Q: The target is an ester cyclase from Actinomycetes: MARLVRAGELEVSGEDQAEAATYFDTEKFRFHGADGFESDFAGLTAYFASVREAFDDRAIRRGIVVAEDDHLACQTWIEGTFAREFTQSPVGPLPPNGKRVVFDLINIFRFDDRGRLVEEWVRNDSRSLLRQLGAEGS

The starting nanobody, numbered sequentially, is: EVQLVESGGGLVQAGGSLRLSCAASGSISSSYSLRWYRQAPGKQRELVASILSDGFTYYVDSVKGRFTISRDNAENTLYLQMNSLKPEDTAVYYCWDQQFYYSTTHYWGQGTQVTVSS

The two are predicted to dock like this:
């Protein structure tokens, strides 16, 4: 748990990315989103970079945690002030609105026998996120 | 590895209409986000409209109510119906395909010119 919390804080803050990488098996790591999306460590790192580019005063917080064997599931909130264009929004580039935005997530993580992150599944509510970003549509 | 080809651009008088098409070489039925962008001379490329895999549509304010994004998954084609065209809509229009929400991988078309005369 402590390594997971630290890894998340570093990815959200953008500090010490060399340390952040030590918490992963960066060659084997796989990230799974909805609808069969898969990516790797480089893709995850690029997504966090896009979040840092758009949001100020970023924070990450965990809620309920459930663990079984080499898996851990948790509630996650990533917060930030929407201060610059967010190019990786669900609908594409959105202009900033200065509001506090919360990425409301459920994650499942898998660890190897050395305690490194090797797999992650994530789900989020894109409609809640779009509403907070000021994107209204049909 | 998805190839996108735009068509349907041209010269039109203000107040007129055009329908842009974007033919994809692969399936778009599961694409997370399909978009139209445009780039006017001397300006940065800008988002025009998006359609998500669940049918959610988003339009920038300057085109809201005038443009309609849609797709035909059977024909692997994205559309932009442009009505009530204005000279400021003059630009090269590009289609864009992102297969997955968290992916940095996406594909651009080559663009189609739209010119709106006053």
């Amino acid at each position: 748990m402590a390594r997971l919390v630290r890894a998340g804080e570093l990815e959200v803050s953008g500090e010490d990315q060399a340390e952040a990488a030590t918490y992963f098996d960066t060659e084997k790591f796989r990230f799974h989103g909805a609808d069969g999306f898969e990516s790797d460590f480089a893709g995850l790192t690029a997504y966090f970079a896009s979040v840092r580019e758009a949001f100020d005063d970023r924070a990450i917080r965990r809620g309920i945690v459930v663990a079984e064997d080499d898996h851990l599931a948790c509630q996650t909130w990533i917060e930030g002030t929407f201060a610059r264009e967010f190019t990786q929004s669900p609908v594409g580039p959105l202009p900033p609105n200065g509001k506090r935005v919360v990425f409301d997530l459920i994650n499942i993580f898998r660890f190897d026998d050395r305690g490194r992150l090797v797999e992650e599944w994530v789900r989020n509510d894109s409609r809640s996120l779009l509403r907070q970003l000021g994107a209204e549509g049909s | 590895e998805v190839q996108l080809v735009e068509s349907g651009g041209g010269l039109v008088q203000a107040g007129g209409s055009l329908r842009l098409s974007c033919a994809a070489s692969g399936s778009i039925s599961s694409s997370y986000s399909l978009r139209w962008y445009r780039q006017a001379p001397g300006k940065q490329r800008e988002l025009v409209a998006s359609i998500l895999s669940d049918g959610f549509t988003y339009y920038v304010d300057s085109v809201k109510g005038r443009f309609t994004i849609s797709r035909d998954n059977a024909e692997n084609t994205l559309y932009l119906q442009m009505n009530s065209l204005k000279p400021e809509d003059t630009a090269v229009y590009y289609c864009w395909d992102q297969q997955f929400y968290y992916s940095t991988t996406h594909y651009w078309g080559q663009g189609t010119q739209v010119t709106v005369s006053s």

A: However plausible they look, all structures and binding effects here are computed rather than measured.

Q: What does Ser30Asn/Phe56Thr/Tyr58Phe do to the nanobody in the first round?

A: It is predicted to destabilize the complex severely, leaving no reliable pose. In CDR2, Phe56 lies against the target's Val91, Arg127, Leu130 and Gly137, and Tyr58 against Val91, Leu94 and Ala135. Ser30 in CDR1 has no lasting contact. Threonine probably covers less surface than the Phe56 ring, but the three effects cannot be separated.

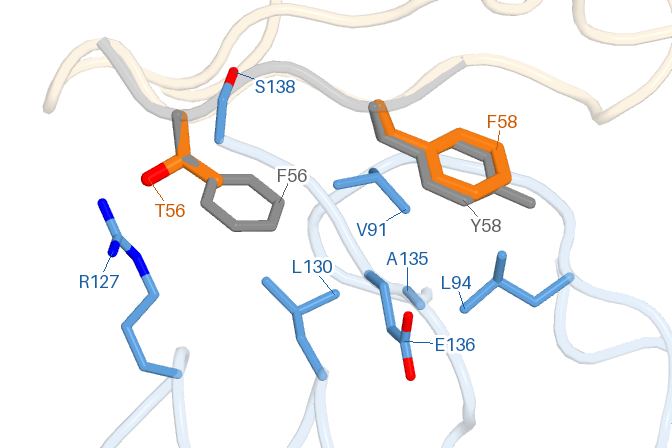
Phe56Thr/Tyr58Phe on the earlier pose, with old side chains gray, new ones orange and target residues, including Val91, Leu94 and Arg127, blue. These views use one predicted model apiece and draw its polar contacts as dashes; the description keeps to bonds found in a majority of the models.

Q: What about Gln98Arg/Gln99Ser/Tyr101Lys/Tyr102Asp in CDR3?

A: This set is superior by the score and becomes the working design. Gln98 only grazes the target's Gln88, whereas Arg98 rests on Phe37. Position 99 stays free, and the tyrosines' contacts vanish, including those with the target's Tyr47. The binder's Ser103 gains a hydrogen bond to the Glu38 backbone, and its Tyr32 moves from Pro90 to Asp35. CDR3 seems to settle differently, with no single substitution clearly responsible.

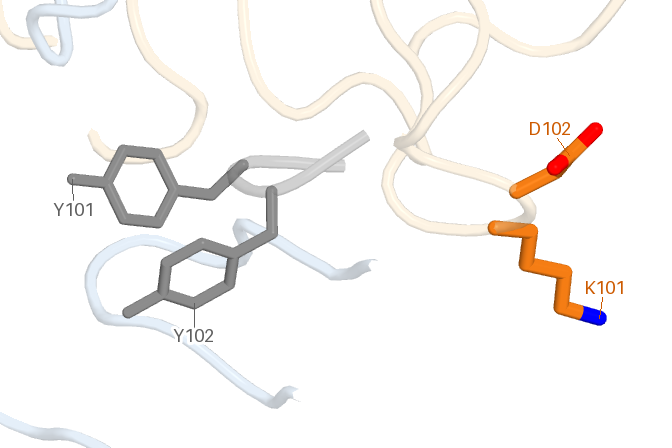
Tyr101Lys/Tyr102Asp, with the old binder laid onto the new pose and no target residue close enough to draw.

Q: How does Arg35Lys/Arg98His/Thr104Ile fare?

A: It is far inferior by the score, and no dependable pose emerges. The binder's Arg35 skims the target's Ser89–Pro93 loop, while Arg98 and Thr104 rest on Phe37 and Ser39 in a strand. Both arginines become shorter residues, so lost reach may contribute.

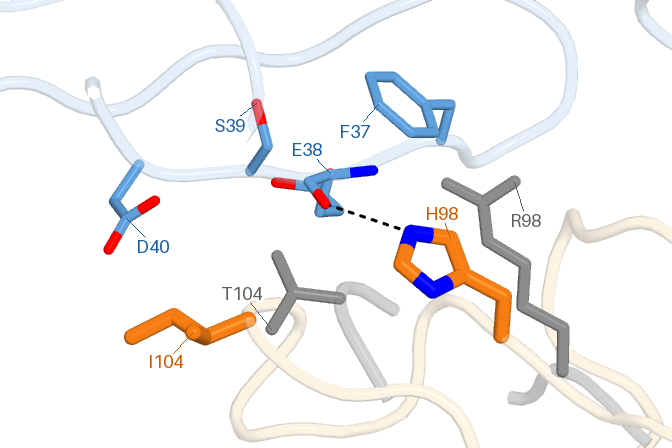
Arg98His/Thr104Ile beside the target's Phe37, Glu38 and Ser39.

Q: And Arg35His/Leu52Phe/Phe56Leu/Ser103Asn?

A: These are predicted to destabilize the complex greatly, with the binder's placement uncertain. They alter Arg35 and Leu52 beside the target's Pro90 and Val91, Phe56 against the helix bearing Arg127 and Leu130, and Ser103 at Glu38. Crowding at 52 or 103 is conceivable, as is thinner packing at 56.

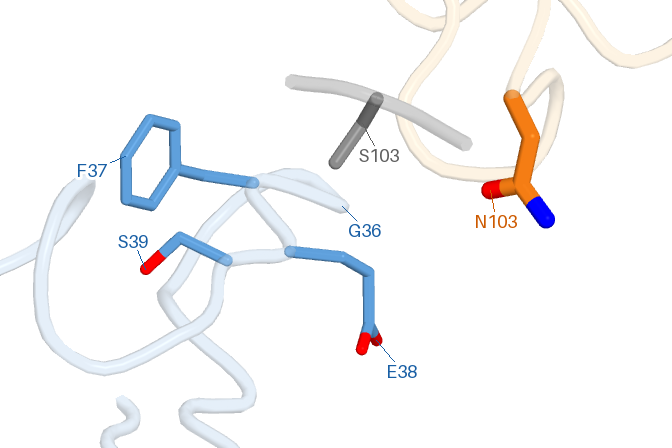
Ser103Asn on the earlier pose, near the target's Phe37 and Glu38.

Q: What happens with Ser50Arg alone?

A: By the score it is far inferior, without a trustworthy pose. Ser50 in CDR2 sits against the target's Val91 and hydrogen-bonds to its backbone. A small hydroxyl suits such close quarters, where a long, charged side chain probably cannot fit.

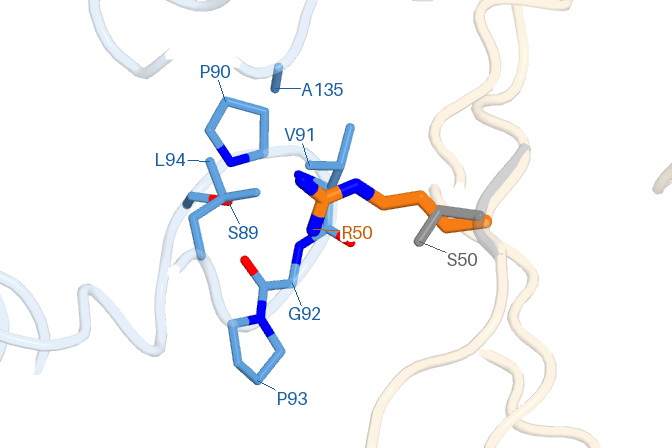
Ser50Arg on the earlier pose, beside the target's Pro90, Val91 and Gly92.

Q: The next round is Leu52Thr/Phe56Ile/Tyr58Phe/Ser103Gly. What is predicted?

A: It is predicted to destabilize the complex heavily, and its pose is unresolved. The binder's Leu52, Phe56 and Tyr58 surround the target's Val91, so shrinking the first two may loosen that hydrophobic cluster. Glycine also removes Ser103's hydroxyl beside Glu38.

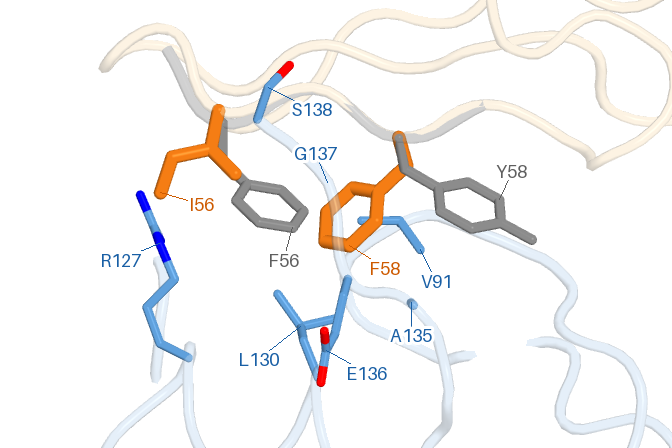
Phe56Ile/Tyr58Phe on the earlier pose, near the target's Val91, Leu130 and Ala135.

Q: What comes of Ser33Asn/Tyr58Phe/His106Glu?

A: The trio is predicted to stabilize the complex substantially and becomes the working design. Ser33 in CDR1 brushes the target's Pro90, and Asn33 extends that light touch to Val91 and Gly92. Phe58 keeps tyrosine's nonpolar partners, Val91, Leu94 and Ala135, which seem not to need a hydroxyl. Position 106 in CDR3 stays free. The binder's Thr57 gains a backbone hydrogen bond with Ser138, while its Phe100 and Ser103 lose some packing. These modest shifts do not single out a cause.

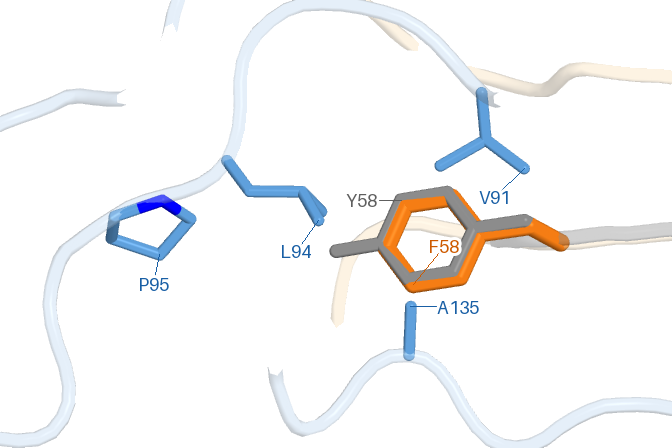
Tyr58Phe among the target's Val91, Leu94, Pro95 and Ala135.

Q: Does Ser103Thr make a difference?

A: It is about level by the score, so Ser103 stays. Both residues lie on the target's Phe37 and hydrogen-bond to the Glu38 backbone, and threonine adds packing on Glu38. The binder's Asp102 also nears the like-charged Asp40. A small hydroxyl side chain apparently serves in either form.

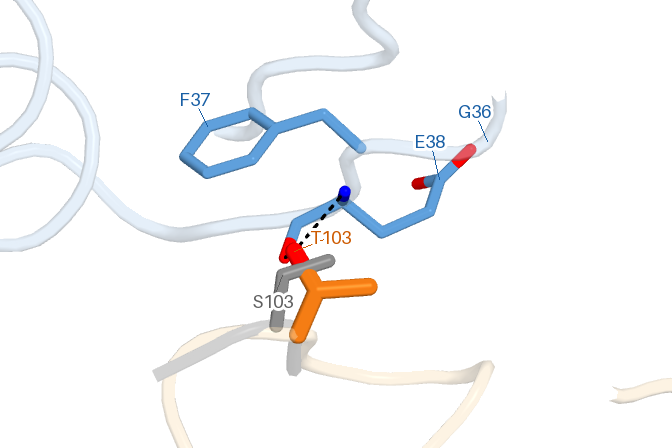
Ser103Thr beside the target's Gly36, Phe37 and Glu38.

Q: How about Ser53Arg/Arg98Ser/Phe100Tyr?

A: That combination is inferior by the score. Ser98 gives up arginine's light contacts with the target's Asp35, Gly36 and Phe37. Position 53 in CDR2, previously free, now grazes Asp35 and Gly36, and Tyr100 adds Gly36 to a faint Glu38 contact. The binder's Thr57 loses its backbone bond, and its Asp54 and Asp102 approach the target's Asp35 and Asp40, so repulsion may contribute.

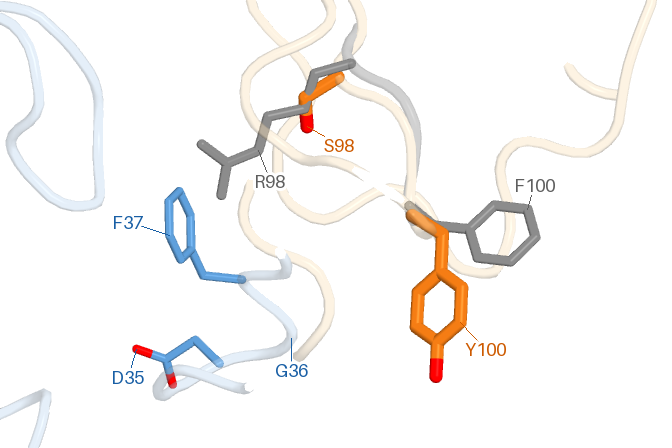
Arg98Ser/Phe100Tyr near the target's Asp35, Gly36 and Phe37.

Q: What does Arg98Asn do by itself?

A: It is predicted to destabilize the complex sharply. Asparagine makes no lasting contact with the target's Asp35–Phe37 stretch, and the binder's Lys101 loses a backbone hydrogen bond to the target's Arg30. Arginine's length and positive charge probably suit this acidic neighborhood and help position CDR3.

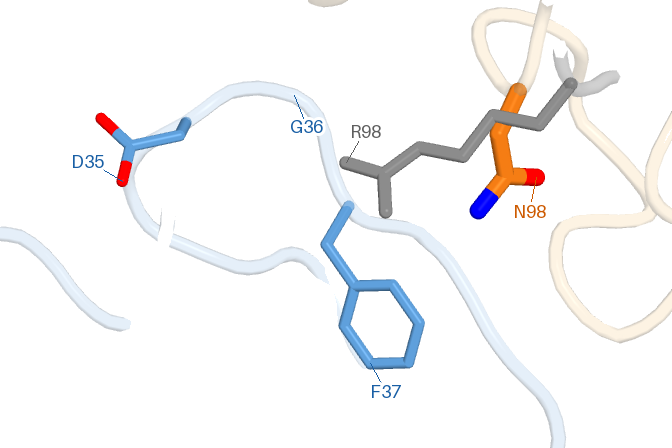
Arg98Asn beside the target's Asp35, Gly36 and Phe37.

Q: Where does Tyr32Phe/Asn33Ile/Ser50Ile land?

A: It is far inferior by the score, with no credible pose. Tyr32 lies on the target's Asp35 and Gly36, while Asn33 and Ser50 face the Val91 loop. Each substitution removes a polar group, including Ser50's hydrogen-bonding hydroxyl, and the isoleucines may crowd that loop.

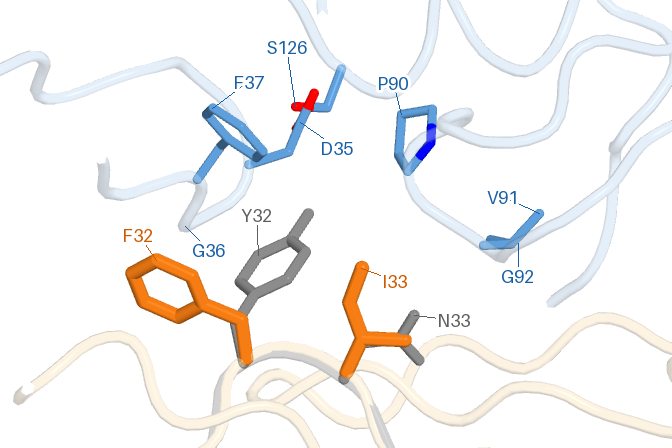
Tyr32Phe/Asn33Ile on the earlier pose, near the target's Asp35, Gly36 and Pro90.

Q: And Ser50Arg/Thr57Asn/Ser103Phe?

A: Together they are predicted to destabilize the complex drastically, leaving the pose undetermined. All three original residues hydrogen-bond to the target, at Val91, Ser138 and Glu38 respectively. Ser50Arg has this effect alone, so little can be inferred about its companions.

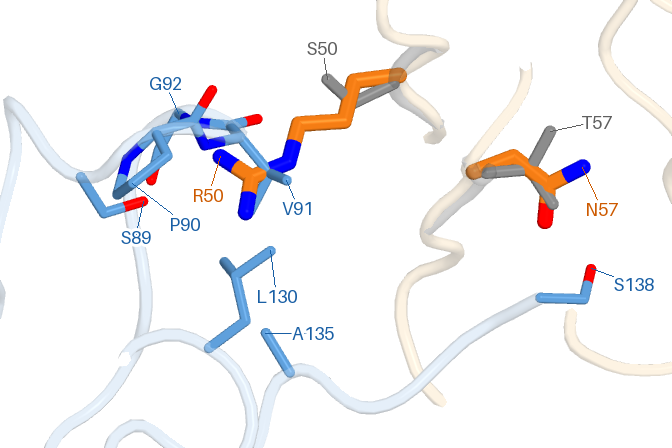
Ser50Arg/Thr57Asn on the earlier pose, near the target's Val91 and Ser138.

Q: What is the result for Asn33Met?

A: The variant is far inferior by the score and has no reliable pose. Asn33 only brushes the target's Pro90, Val91 and Gly92, so its contacts hardly explain this. Since serine and asparagine are both accommodated, the position may need something short and polar.

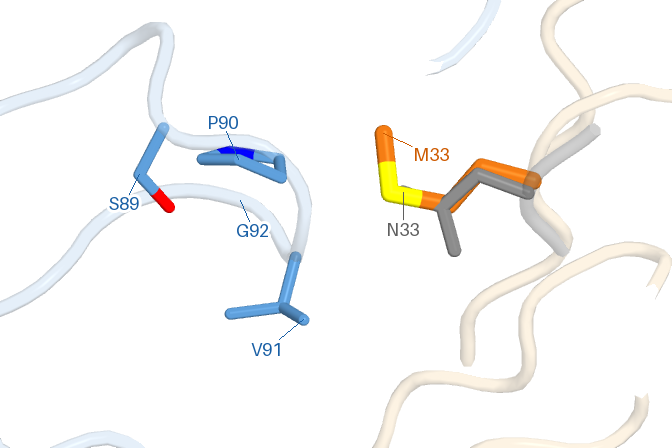
Asn33Met on the earlier pose, beside the target's Pro90, Val91 and Gly92.

Q: What about Phe100Lys?

A: It is predicted to stabilize the complex and joins the working design. Either residue only grazes the target's Glu38, so no new contact accounts for the gain. A positive charge may suit this acidic surface better than a little-used hydrophobic ring.

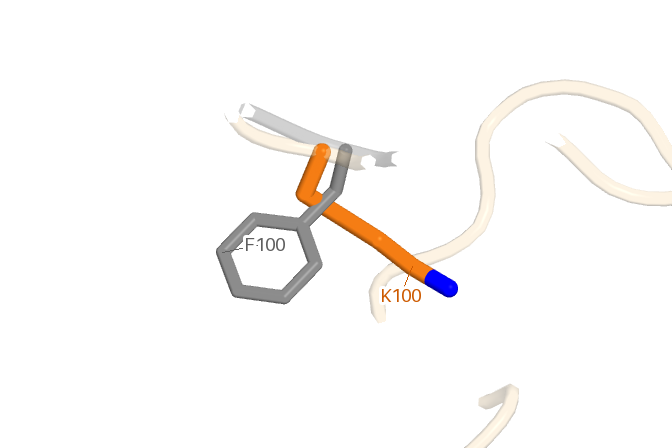
Phe100Lys, with no target residue close enough to draw.

Q: How does Tyr32Thr compare?

A: It is essentially tied by the score, and Tyr32 is kept. Tyrosine lies on the target's Asp35 and Gly36, whereas threonine touches Gly36 and hydrogen-bonds to the Asp35 backbone. The binder's Phe56 also picks up Ser138. The new bond may offset the missing ring.

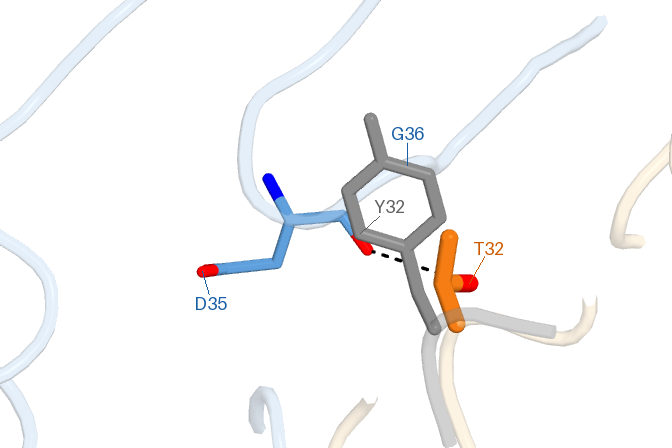
Tyr32Thr beside the target's Asp35 and Gly36.

Q: What follows from Arg35Thr/Thr57Gly/Asp102His?

A: They are predicted to destabilize the complex markedly, and no convincing pose remains. Glycine cannot make Thr57's side-chain hydrogen bond to the target's Ser138, and threonine lacks Arg35's reach along the Ser89–Pro93 loop. Asp102 only skims Glu38 and Ser39. Every Arg35 replacement so far fares poorly, but always alongside other substitutions.

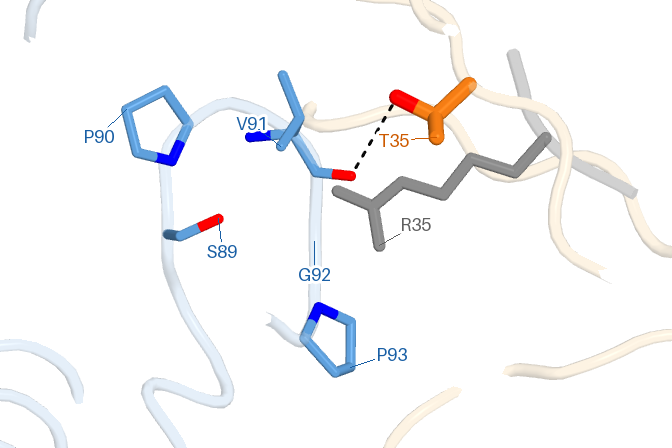
Arg35Thr beside the target's Ser89–Pro93 loop.

Q: What does Tyr32Ile/Ser50Val/Phe58Tyr/Lys101Leu give?

A: It is far inferior by the score, though it retains a pose. Val50 still touches the target's Val91 but cannot hydrogen-bond to it, and Ile32 keeps Asp35 without Gly36. Tyr58 retains phenylalanine's partners, and Leu101 keeps the backbone bond to Arg30. The binder's Asn33 gains a bond to the Pro90 backbone, but its Leu47 leaves Gly92, Leu52 leaves Val91 and Arg98 loses a bond to the Asp35 backbone. The missing Ser50 hydroxyl is one plausible cause.

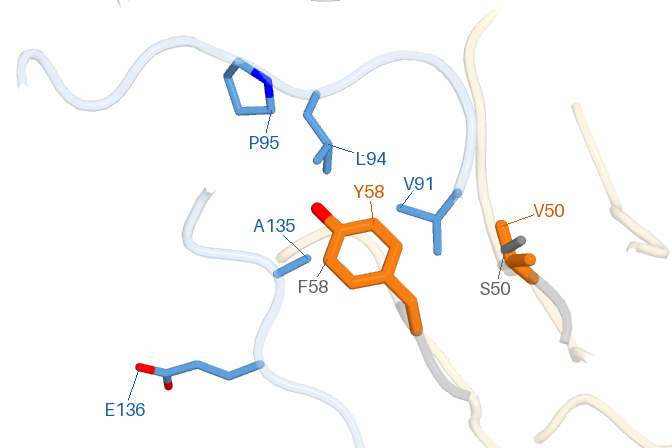
Ser50Val/Phe58Tyr near the target's Val91, Leu94 and Ala135.

Q: And Ser50Trp/Phe56Tyr/Thr57Ser/Phe58Ile?

A: This set is predicted to destabilize the complex strongly, with no dependable pose. Tryptophan probably overfills Ser50's place against the target's Val91. The others add a hydroxyl at the position facing Leu130, trim the Ser138 partner and remove the ring on Leu94, with unknown individual effects.

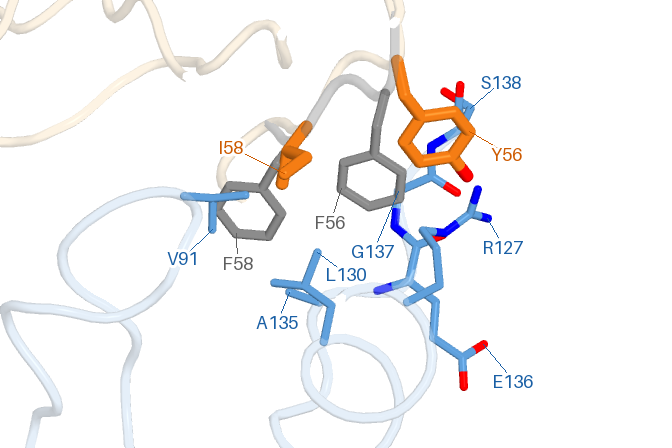
Phe56Tyr/Phe58Ile on the earlier pose, near the target's Val91, Leu130 and Ala135.

Q: Which design is best overall?

A: It is the working design carrying Ser33Asn/Tyr58Phe/Gln98Arg/Gln99Ser/Phe100Lys/Tyr101Lys/Tyr102Asp/His106Glu, far superior to the start by the score and with a confidently predicted interface.

Its sequence is: EVQLVESGGGLVQAGGSLRLSCAASGSISSSYNLRWYRQAPGKQRELVASILSDGFTFYVDSVKGRFTISRDNAENTLYLQMNSLKPEDTAVYYCWDRSKKDSTTEYWGQGTQVTVSS

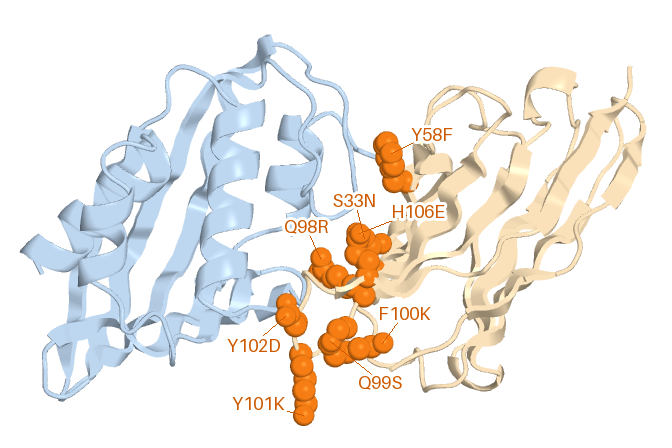
The whole final complex, with the target pale blue, the binder pale orange and side chains that differ from the start as orange spheres.

Q: What does this target want from a binder?

A: The predictions favor a close fit around the target's Val91 loop. The binder's small Ser50 hydrogen-bonds to its backbone, surrounded by hydrophobic Leu47, Leu52, Phe56 and Phe58. The two rings extend to the target's Leu130 and Leu94, and Thr57 offers a hydroxyl to Ser138. Support for these neighbors of Ser50 comes from contacts and combined substitutions only.

Along the target's Asp35–Glu38 stretch, they favor long, positive Arg98, lysine over phenylalanine at 100, serine or threonine at 103, and tyrosine or threonine at 32. The binder's backbone at 101 and 103 bonds to the target's Arg30 and Glu38.

They disfavor bulk or loss of the hydroxyl at binder position 50, methionine in place of short, polar Asn33, and shortening Arg98. More tentatively, they argue against replacing the binder's Arg35 or removing the ring of its Phe56.